The site on this target is a helical surface where greasy and aromatic side chains sit among lysines and arginines. A binder has to bury nonpolar surface here while also answering positive charge, and the two needs lie close together. The target is a bacteriocin immunity protein from Companilactobacillus, and the binder is a small helical protein of 84 residues. The structures and the verdicts below are all computed; nobody has measured binding.

Target sequence: MKTNQEKVDEMMNQLSTAFSDPEVKKYSELKDLIFKAATELEKNGNVDLVSSRLSKKMTIYYLSHKKEFPRAAVDLFNQISQRRMKYDSTALAAIMLPVVF

Starting binder, the first parent sequence: SPKSPESEELIIQIVQYLLMLMGPDADTQAILAEIKNLYKALIVSKGREPEPAEVDDFVADADKAKEQGNRELFYKLVDVLLEI

Computed backbone of the complex, before any changes:
């Protein structure tokens, strides 16, 4: 089981990788979503909350810009979704809860 | 017709599951089961009863899109959600 700091460090690495991706850099709104998530994570250290918020924002972005969603964005979305399933025994059920509103 | 907040939230949830299908090592059958339930709920939120074939066809296309790695089919599924 990973510590909270190890989860934070892992997510920061995933955000940095996506933020630095040449295809992601083409789309300023997508880049801004990722940057703001990294800022939130540094401020509060709450991996689950930041993952939930980012996944919803990325989903809304995809609805409006589905052809402007490079592989690095798909990878990031799945990394933050799978992290919740791997590190939280209720992760699958938690995916359903954050989208009620 | 205009989209309701309930319908918009259901669309968002279905798209989150579609994005999970696009990734590697997805738990495909569990995700498809959730998509089925949410798609039925979306049709109901539009004021009509879901037809079994309509629901089964959507789920089958999602399964096919995952199996084939077919990004264009995923785009078409999103368009279906927005026009329902």
């Amino acid at each position: 089981m990973k510590t909270n700091q190890e989860k934070v460090d892992e997510m920061m690495n995933q955000l940095s990788t996506a933020f630095s991706d040449p295809e992601v850099k083409k789309y300023s709104e997508l880049k801004d979503l990722i940057f703001k998530a990294a800022t939130e994570l540094e401020k509060n250290g709450n991996v689950d909350l930041v993952s939930s918020r980012l996944s919803k924002k990325m989903t809304i972005y995809y609805l409006s810009h589905k052809k402007e969603f490079p592989r690095a964005a798909v990878d990031l979305f799945n990394q933050i979704s799978q992290r919740r399933m791997k590190y939280d025994s209720t992760a699958l059920a938690a995916i359903m809860l954050p989208v009620v509103f | 017709s205009p989209k309701s907040p309930e319908s918009e939230e259901l669309i968002i949830q279905i798209v989150q599951y579609l994005l999970m299908l696009m990734g590697p090592d997805a738990d495909t059958q569990a995700i498809l089961a959730e998509i089925k339930n949410l798609y039925k709920a979306l049709i109901v939120s539009k004021g009509r009863e879901p037809e079994p074939a309509e629901v089964d066809d959507f789920v089958a296309d999602a399964d096919k899109a995952k199996e084939q790695g077919n990004r264009e089919l995923f785009y078409k599924l999103v368009d279906v959600l927005l026009e329902i």

In the starting model, binder helix 1 does most of the work. I11, I12, V15, Q16 and L19 lie along target residues T59, I60, Y62, L63 and F77, while E9 forms a salt bridge with target K56. Binder helix 4 adds R71, Y75, V78 and D79, mostly around target K66. Each candidate changes the current parent sequence, which is replaced only when the candidate is predicted to be better.

The first candidate is M20P + D79E. Binder M20, in helix 1, only grazes target F77, N78 and M85; D79, in helix 4, holds a salt bridge with target K66. If the binder undergoes M20P + D79E, its complex with the target is predicted to form far less readily. The parent stays. Neither residue settles into a reliable position in the model. Proline tends to break helices, which may matter here, but the two changes cannot be separated.

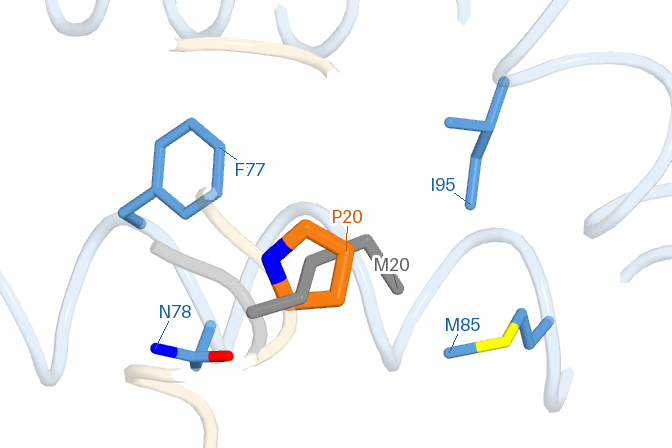
M20P, laid onto the earlier design's pose, near target F77, N78, M85 and I95; the old side chain is gray, the new one orange and the target's residues blue. Only one of the repeated predictions is pictured each time, with dashes for its possible hydrogen bonds; the text counts only contacts that most of the models share.

Next comes E9Y + R71Y. Binder E9 pairs with target K56, and the side chain of binder R71 hydrogen-bonds to the backbone of target F69, although it also sits near the like charge of target R71. What E9Y + R71Y does, basically, is sharply reduce predicted binding. The parent stays, and no dependable placement emerges for either tyrosine. Both changes remove a charge, one of them from a salt bridge, but this pair doesn't show which loss matters.

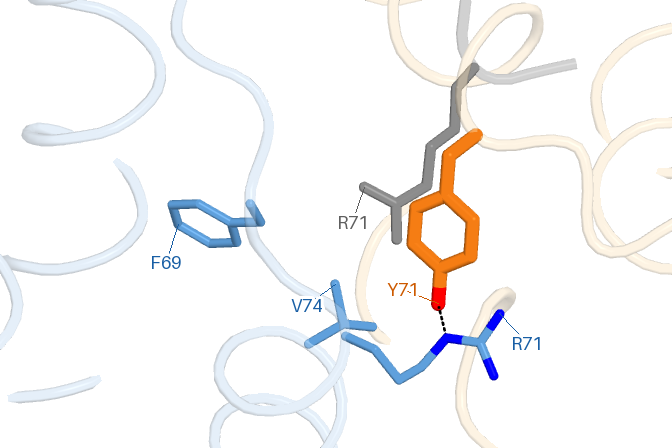
R71Y, close up, with target F69, R71 and V74.

L19E changes the middle of helix 1. Binder L19 is buried against target T59, Y62, F69 and F77, and its backbone hydrogen-bonds to target N78. The L19E variant, modelled in complex with the target, is seemingly a much weaker binder. The parent stays. The model gives the glutamate no trustworthy contacts, and a likely reason is that a negative charge is poorly suited to so nonpolar a pocket.

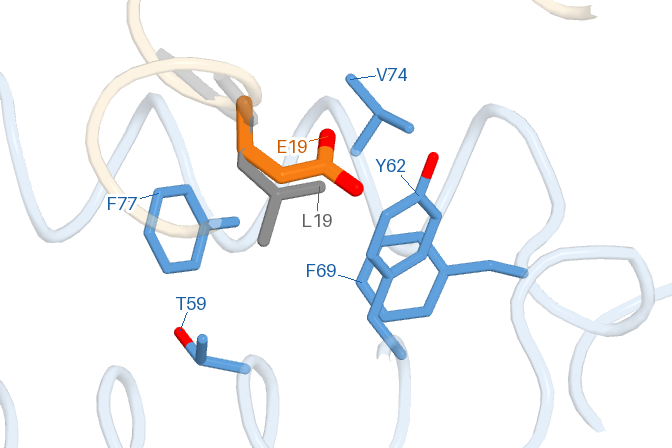
L19E, laid onto the earlier design's pose, with target T59, Y62, F69, V74 and F77.

L19H tests the same position, with the same leucine contacts at stake. If the binder undergoes L19H, its complex with the target is predicted to form far less readily. The parent stays, again without a settled pose. Histidine is aromatic but polar, so the shared fault of the two replacements is probably their polarity.

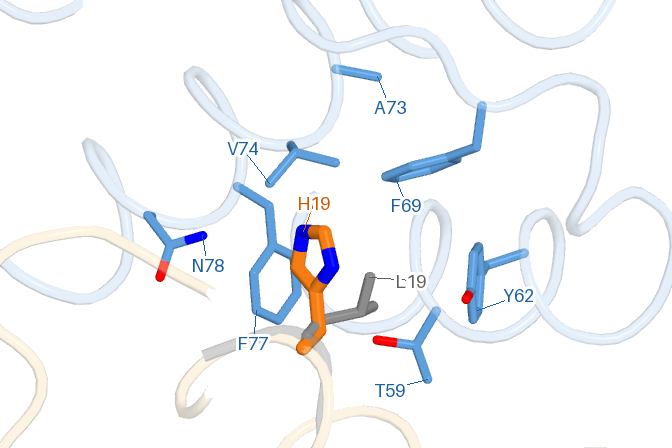
L19H, laid onto the earlier design's pose, with target T59, Y62, F69, A73, V74, F77 and N78.

G23Y puts a large side chain in the loop after helix 1, where binder G23 makes only slight contact with target V74 and N78. What G23Y does, basically, is reduce predicted binding by a wide margin. The parent stays. The tyrosine does reach target D75 and N78, but the whole pose shifts and binder L19 loses its contact with target T59. The added bulk probably costs more than it brings.

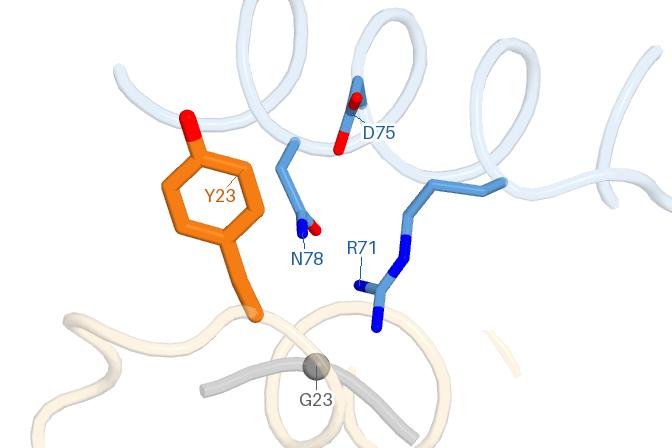
G23Y, close up, with target R71, D75 and N78.

R71Y now appears alone, again giving up the arginine's hydrogen bond to the backbone of target F69 and its uneasy closeness to target R71. The R71Y variant, modelled in complex with the target, is seemingly a much weaker binder. The parent stays, and the tyrosine has no firm placement. This single change is enough for a large predicted loss, so the arginine's hydrogen bond seems to outweigh the nearby like charge. What E9Y adds to the earlier pair remains unknown.

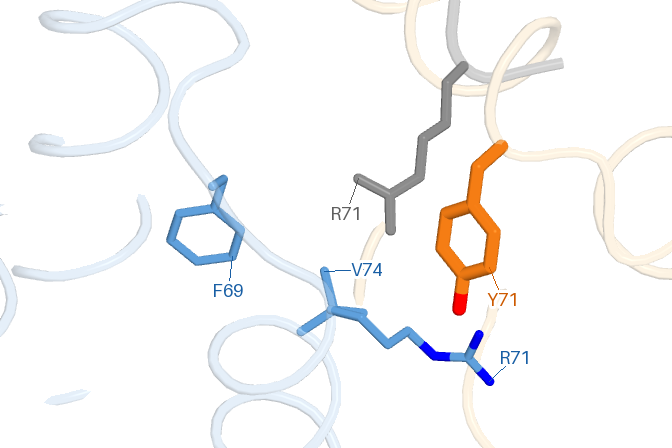
R71Y as a single change, with target F69, R71 and V74.

G23W returns to the loop glycine and its faint contacts with target V74 and N78. If the binder undergoes G23W, its complex with the target is predicted to form less readily, though the drop is smaller than with tyrosine. The parent stays. Tryptophan also reaches target D75 and N78, and binder L19 again loses target T59. Bulk at this position seems to disturb a better contact nearby.

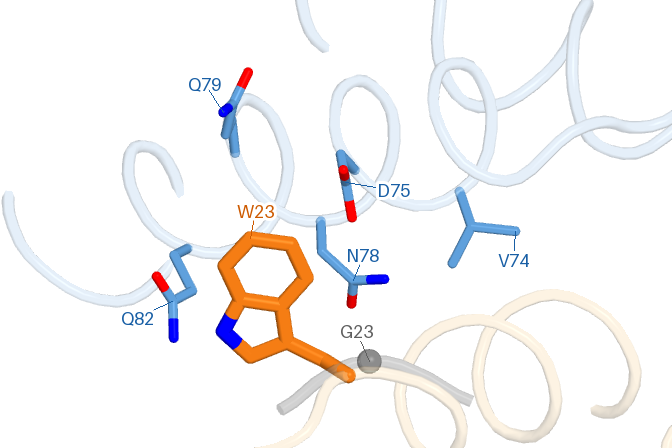
G23W, close up, with target V74, D75, N78, Q79 and Q82.

V15Y enlarges a helix 1 side chain that lies against target T59, Y62 and L63. What V15Y does, basically, is greatly reduce predicted binding. The parent stays, and the model offers no pose worth trusting. Tyrosine is far larger than valine, so crowding is the likely trouble.

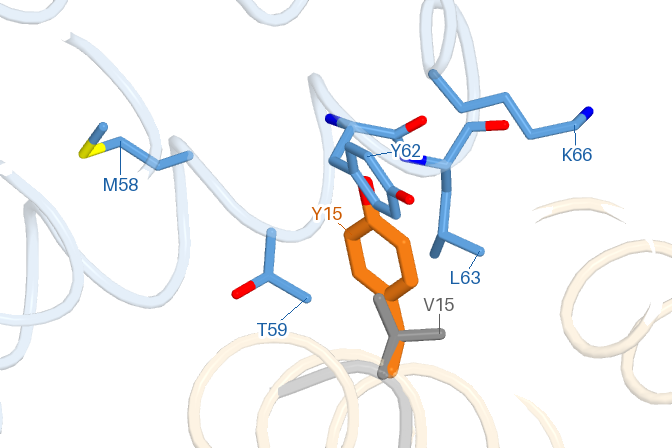
V15Y, laid onto the earlier design's pose, with target M58, T59, Y62, L63 and K66.

Q16E alters the neighboring residue, whose glutamine rests on target T59 and F77. The Q16E variant, modelled in complex with the target, is seemingly a much weaker binder. The parent stays, with the glutamate's position unresolved. The two side chains are close in size, so the added negative charge beside an aromatic ring is the likelier cause.

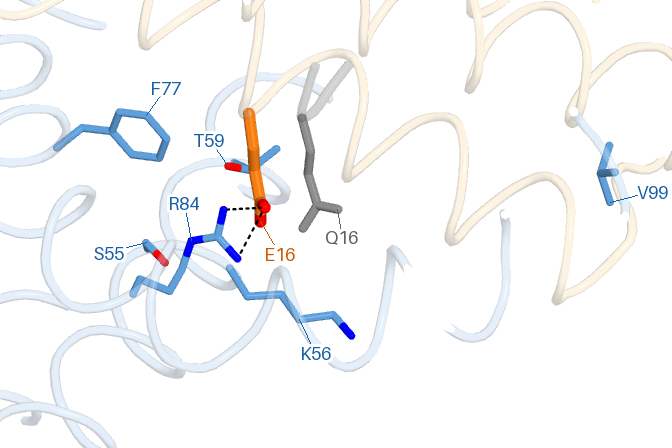
Q16E, close up, with target S55, K56, T59, F77, R84 and V99.

E6L works near the start of helix 1, where binder E6 has no lasting contact with the target. If the binder undergoes E6L, its complex with the target is predicted to form more readily. E6L is carried forward in a new parent sequence. The leucine lies against target V99, and binder L10 gains target M96. A nonpolar side chain probably suits these nonpolar neighbors better than a charged one.

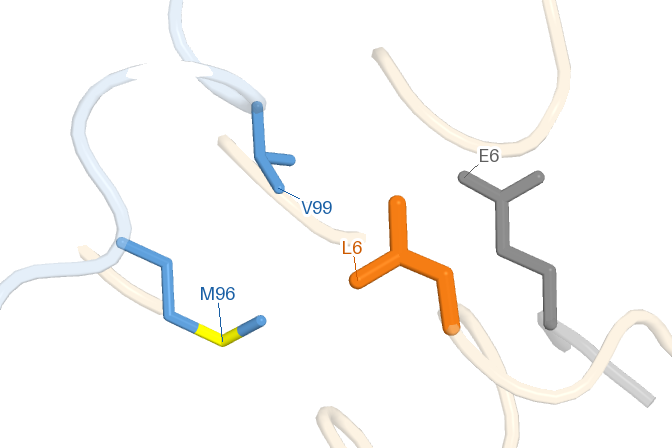
E6L, close up, with target M96 and V99.

E9A + Y17V trims two helix 1 residues: E9, with its salt bridge to target K56, and Y17, which only brushes target L92. What E9A + Y17V does, basically, is reduce predicted binding severely. The parent stays, and neither new residue has a credible pose. Losing the salt bridge may contribute, but the share of each change is unknown.

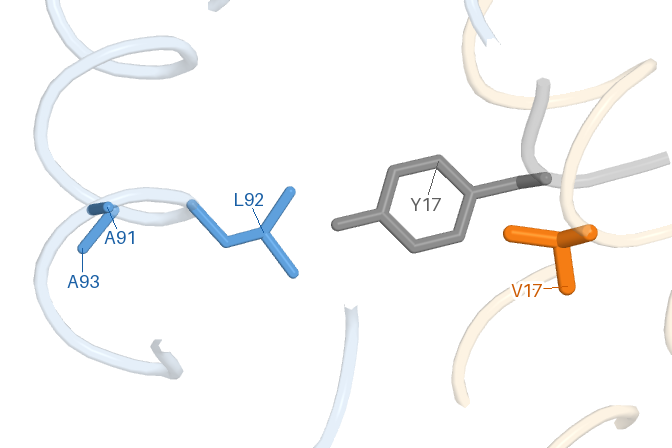
Y17V, close up, with target A91, L92 and A93.

I11M + Y75L touches both helices. Binder I11 sits against target L63, and binder Y75 against target K66 and K67. The I11M + Y75L variant, modelled in complex with the target, is seemingly a weaker binder. The parent stays. Methionine keeps only a loose hold on L63, while leucine covers target Y62, K66 and K67. Binder L38 gains target S89, but L6 loses V99. Weaker nonpolar contact along helix 1 may explain the drop, though the changes are not separated.

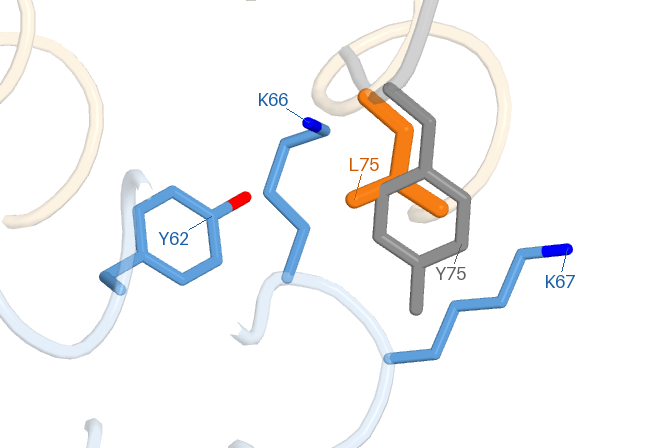
Y75L, close up, with target Y62, K66 and K67.

E34D shortens an acidic side chain in helix 2 that has no steady contact with the target in the parent. If the binder undergoes E34D, its complex with the target is predicted to form far less readily. The parent stays, and the new pose is unreliable. The charge is kept and only the length changes; the contacts don't explain so large a loss.

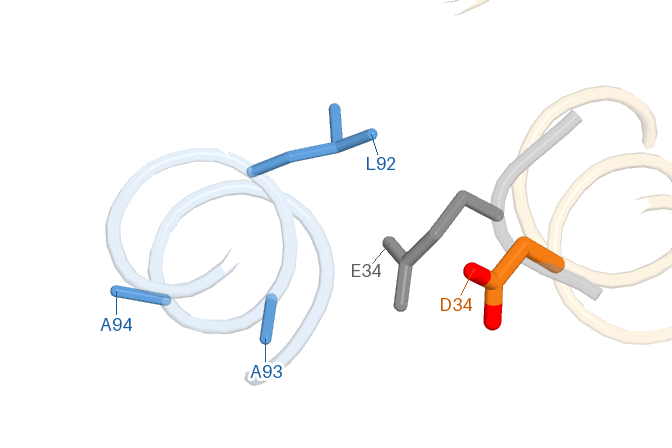
E34D, close up, with target L92, A93 and A94.

M20F + L82R pairs a helix 1 change with one in helix 4. Binder M20 lies on target S81 and M85; L82 has slight contact with target L63. What M20F + L82R does, basically, is cut predicted binding heavily. The parent stays, with both new side chains poorly placed. A positive charge near L63 looks unhelpful, but the ring at position 20 could be equally at fault.

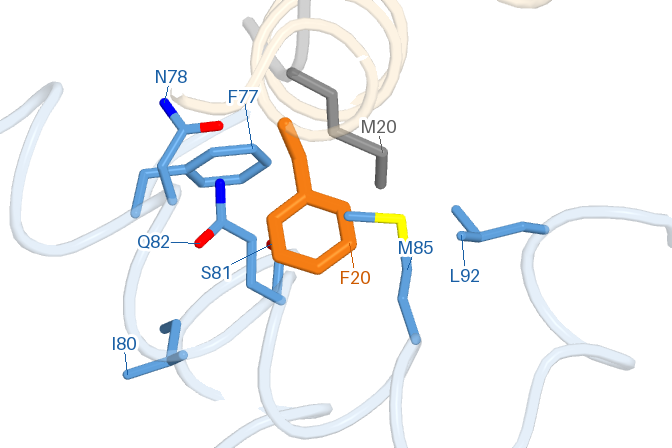
M20F, laid onto the earlier design's pose, with target F77, N78, I80, S81, Q82, M85 and L92.

F74V + D79E stays within helix 4. Binder F74 skims target Y62, and D79 keeps its salt bridge with target K66. The F74V + D79E variant, modelled in complex with the target, is seemingly a much weaker binder. The parent stays, and no firm pose emerges. D79E preserves the charge while lengthening the side chain, and F74V removes an aromatic ring; either could be responsible.

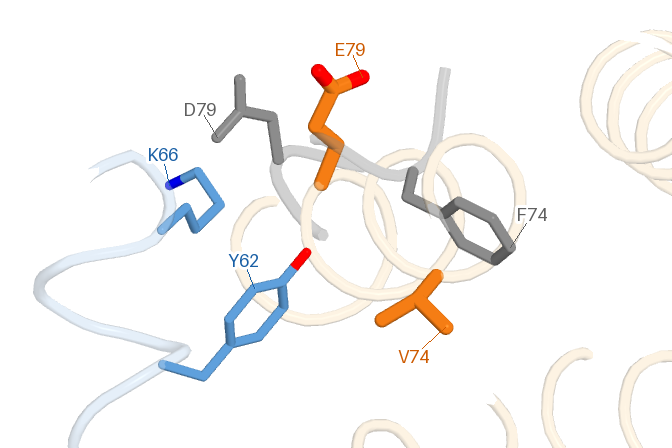
F74V + D79E, laid onto the earlier design's pose, with target Y62 and K66.

Y75A cuts back the helix 4 tyrosine that lies over target K66 and K67. If the binder undergoes Y75A, its complex with the target is predicted to form more readily. Y75A joins E6L in the parent. The alanine still meets K66 but not K67, and binder L10 loses target M96, so the contacts don't explain the gain. Relief from a bulky side chain is one possibility.

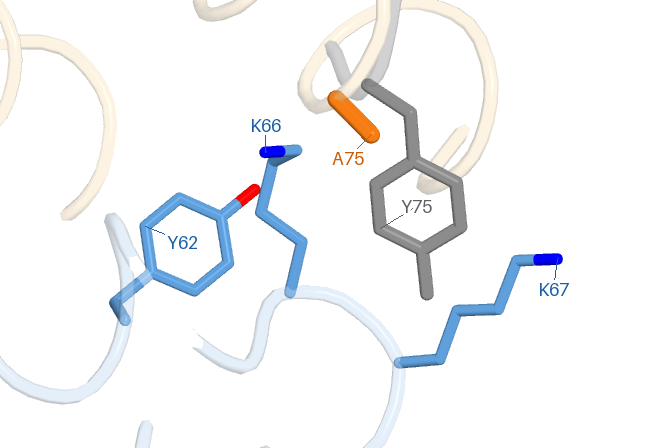
Y75A, close up, with target Y62, K66 and K67.

V15T + V78A changes one residue in each main helix. Binder V15 rests on target T59, Y62 and L63, and V78 on target K66. What V15T + V78A does, basically, is boost predicted binding. Both changes are carried forward. Threonine and alanine keep their predecessors' contacts, while binder I11 gains target L63 and I12 gains T59; M20 loses S81. Better seating of helix 1 may be the reason, but the credit cannot be divided.

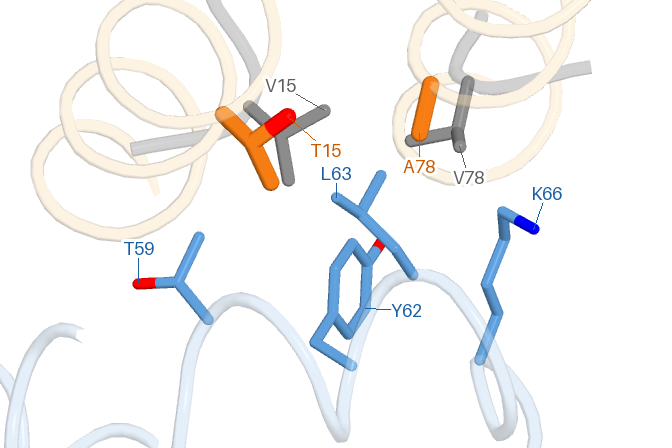
V15T + V78A, close up, with target T59, Y62, L63 and K66.

The best design overall is therefore the starting binder with E6L, V15T, Y75A and V78A, and it is predicted to be far better than the start.

Final binder: SPKSPLSEELIIQITQYLLMLMGPDADTQAILAEIKNLYKALIVSKGREPEPAEVDDFVADADKAKEQGNRELFAKLADVLLEI

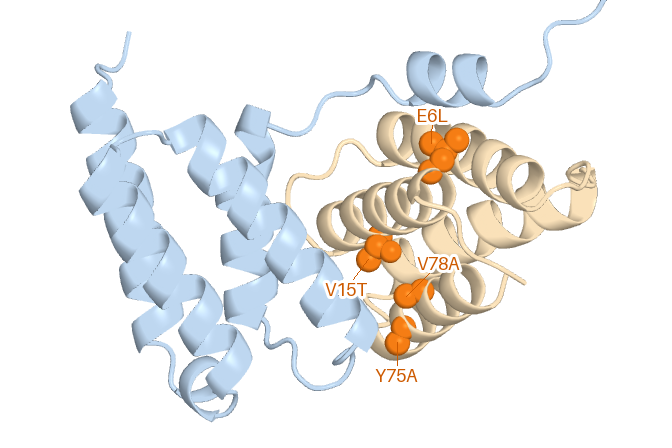
The whole final complex, with the target pale blue, the binder pale orange and the side chains that differ from the start as orange spheres.

For this target, the predictions favor a helix 1 that is nonpolar where it meets nonpolar surface. Position 19 needs leucine or something like it, since both polar replacements fail badly. Position 6 does better with leucine than with glutamate. Position 15 seems to want a compact side chain: tyrosine fares poorly, while threonine is tolerated in a winning pair. Position 16 favors neutral glutamine over glutamate, and the glycine at 23 is best left without bulk.

Charge belongs at particular points. Arginine at 71 is well supported by the single change to tyrosine. E9 facing target K56 and D79 facing target K66 look worth keeping, though both were altered only alongside other residues. Around K66, alanine at 75 is favored, and alanine at 78 is at least compatible with a better design. E34 also merits keeping: in the final model its side chain hydrogen-bonds to target S89, though the cost of shortening it was never explained by the parent's contacts. What to avoid, on these predictions, is charge set against the nonpolar patch, large side chains where space is short, and the loss of a well-placed polar partner.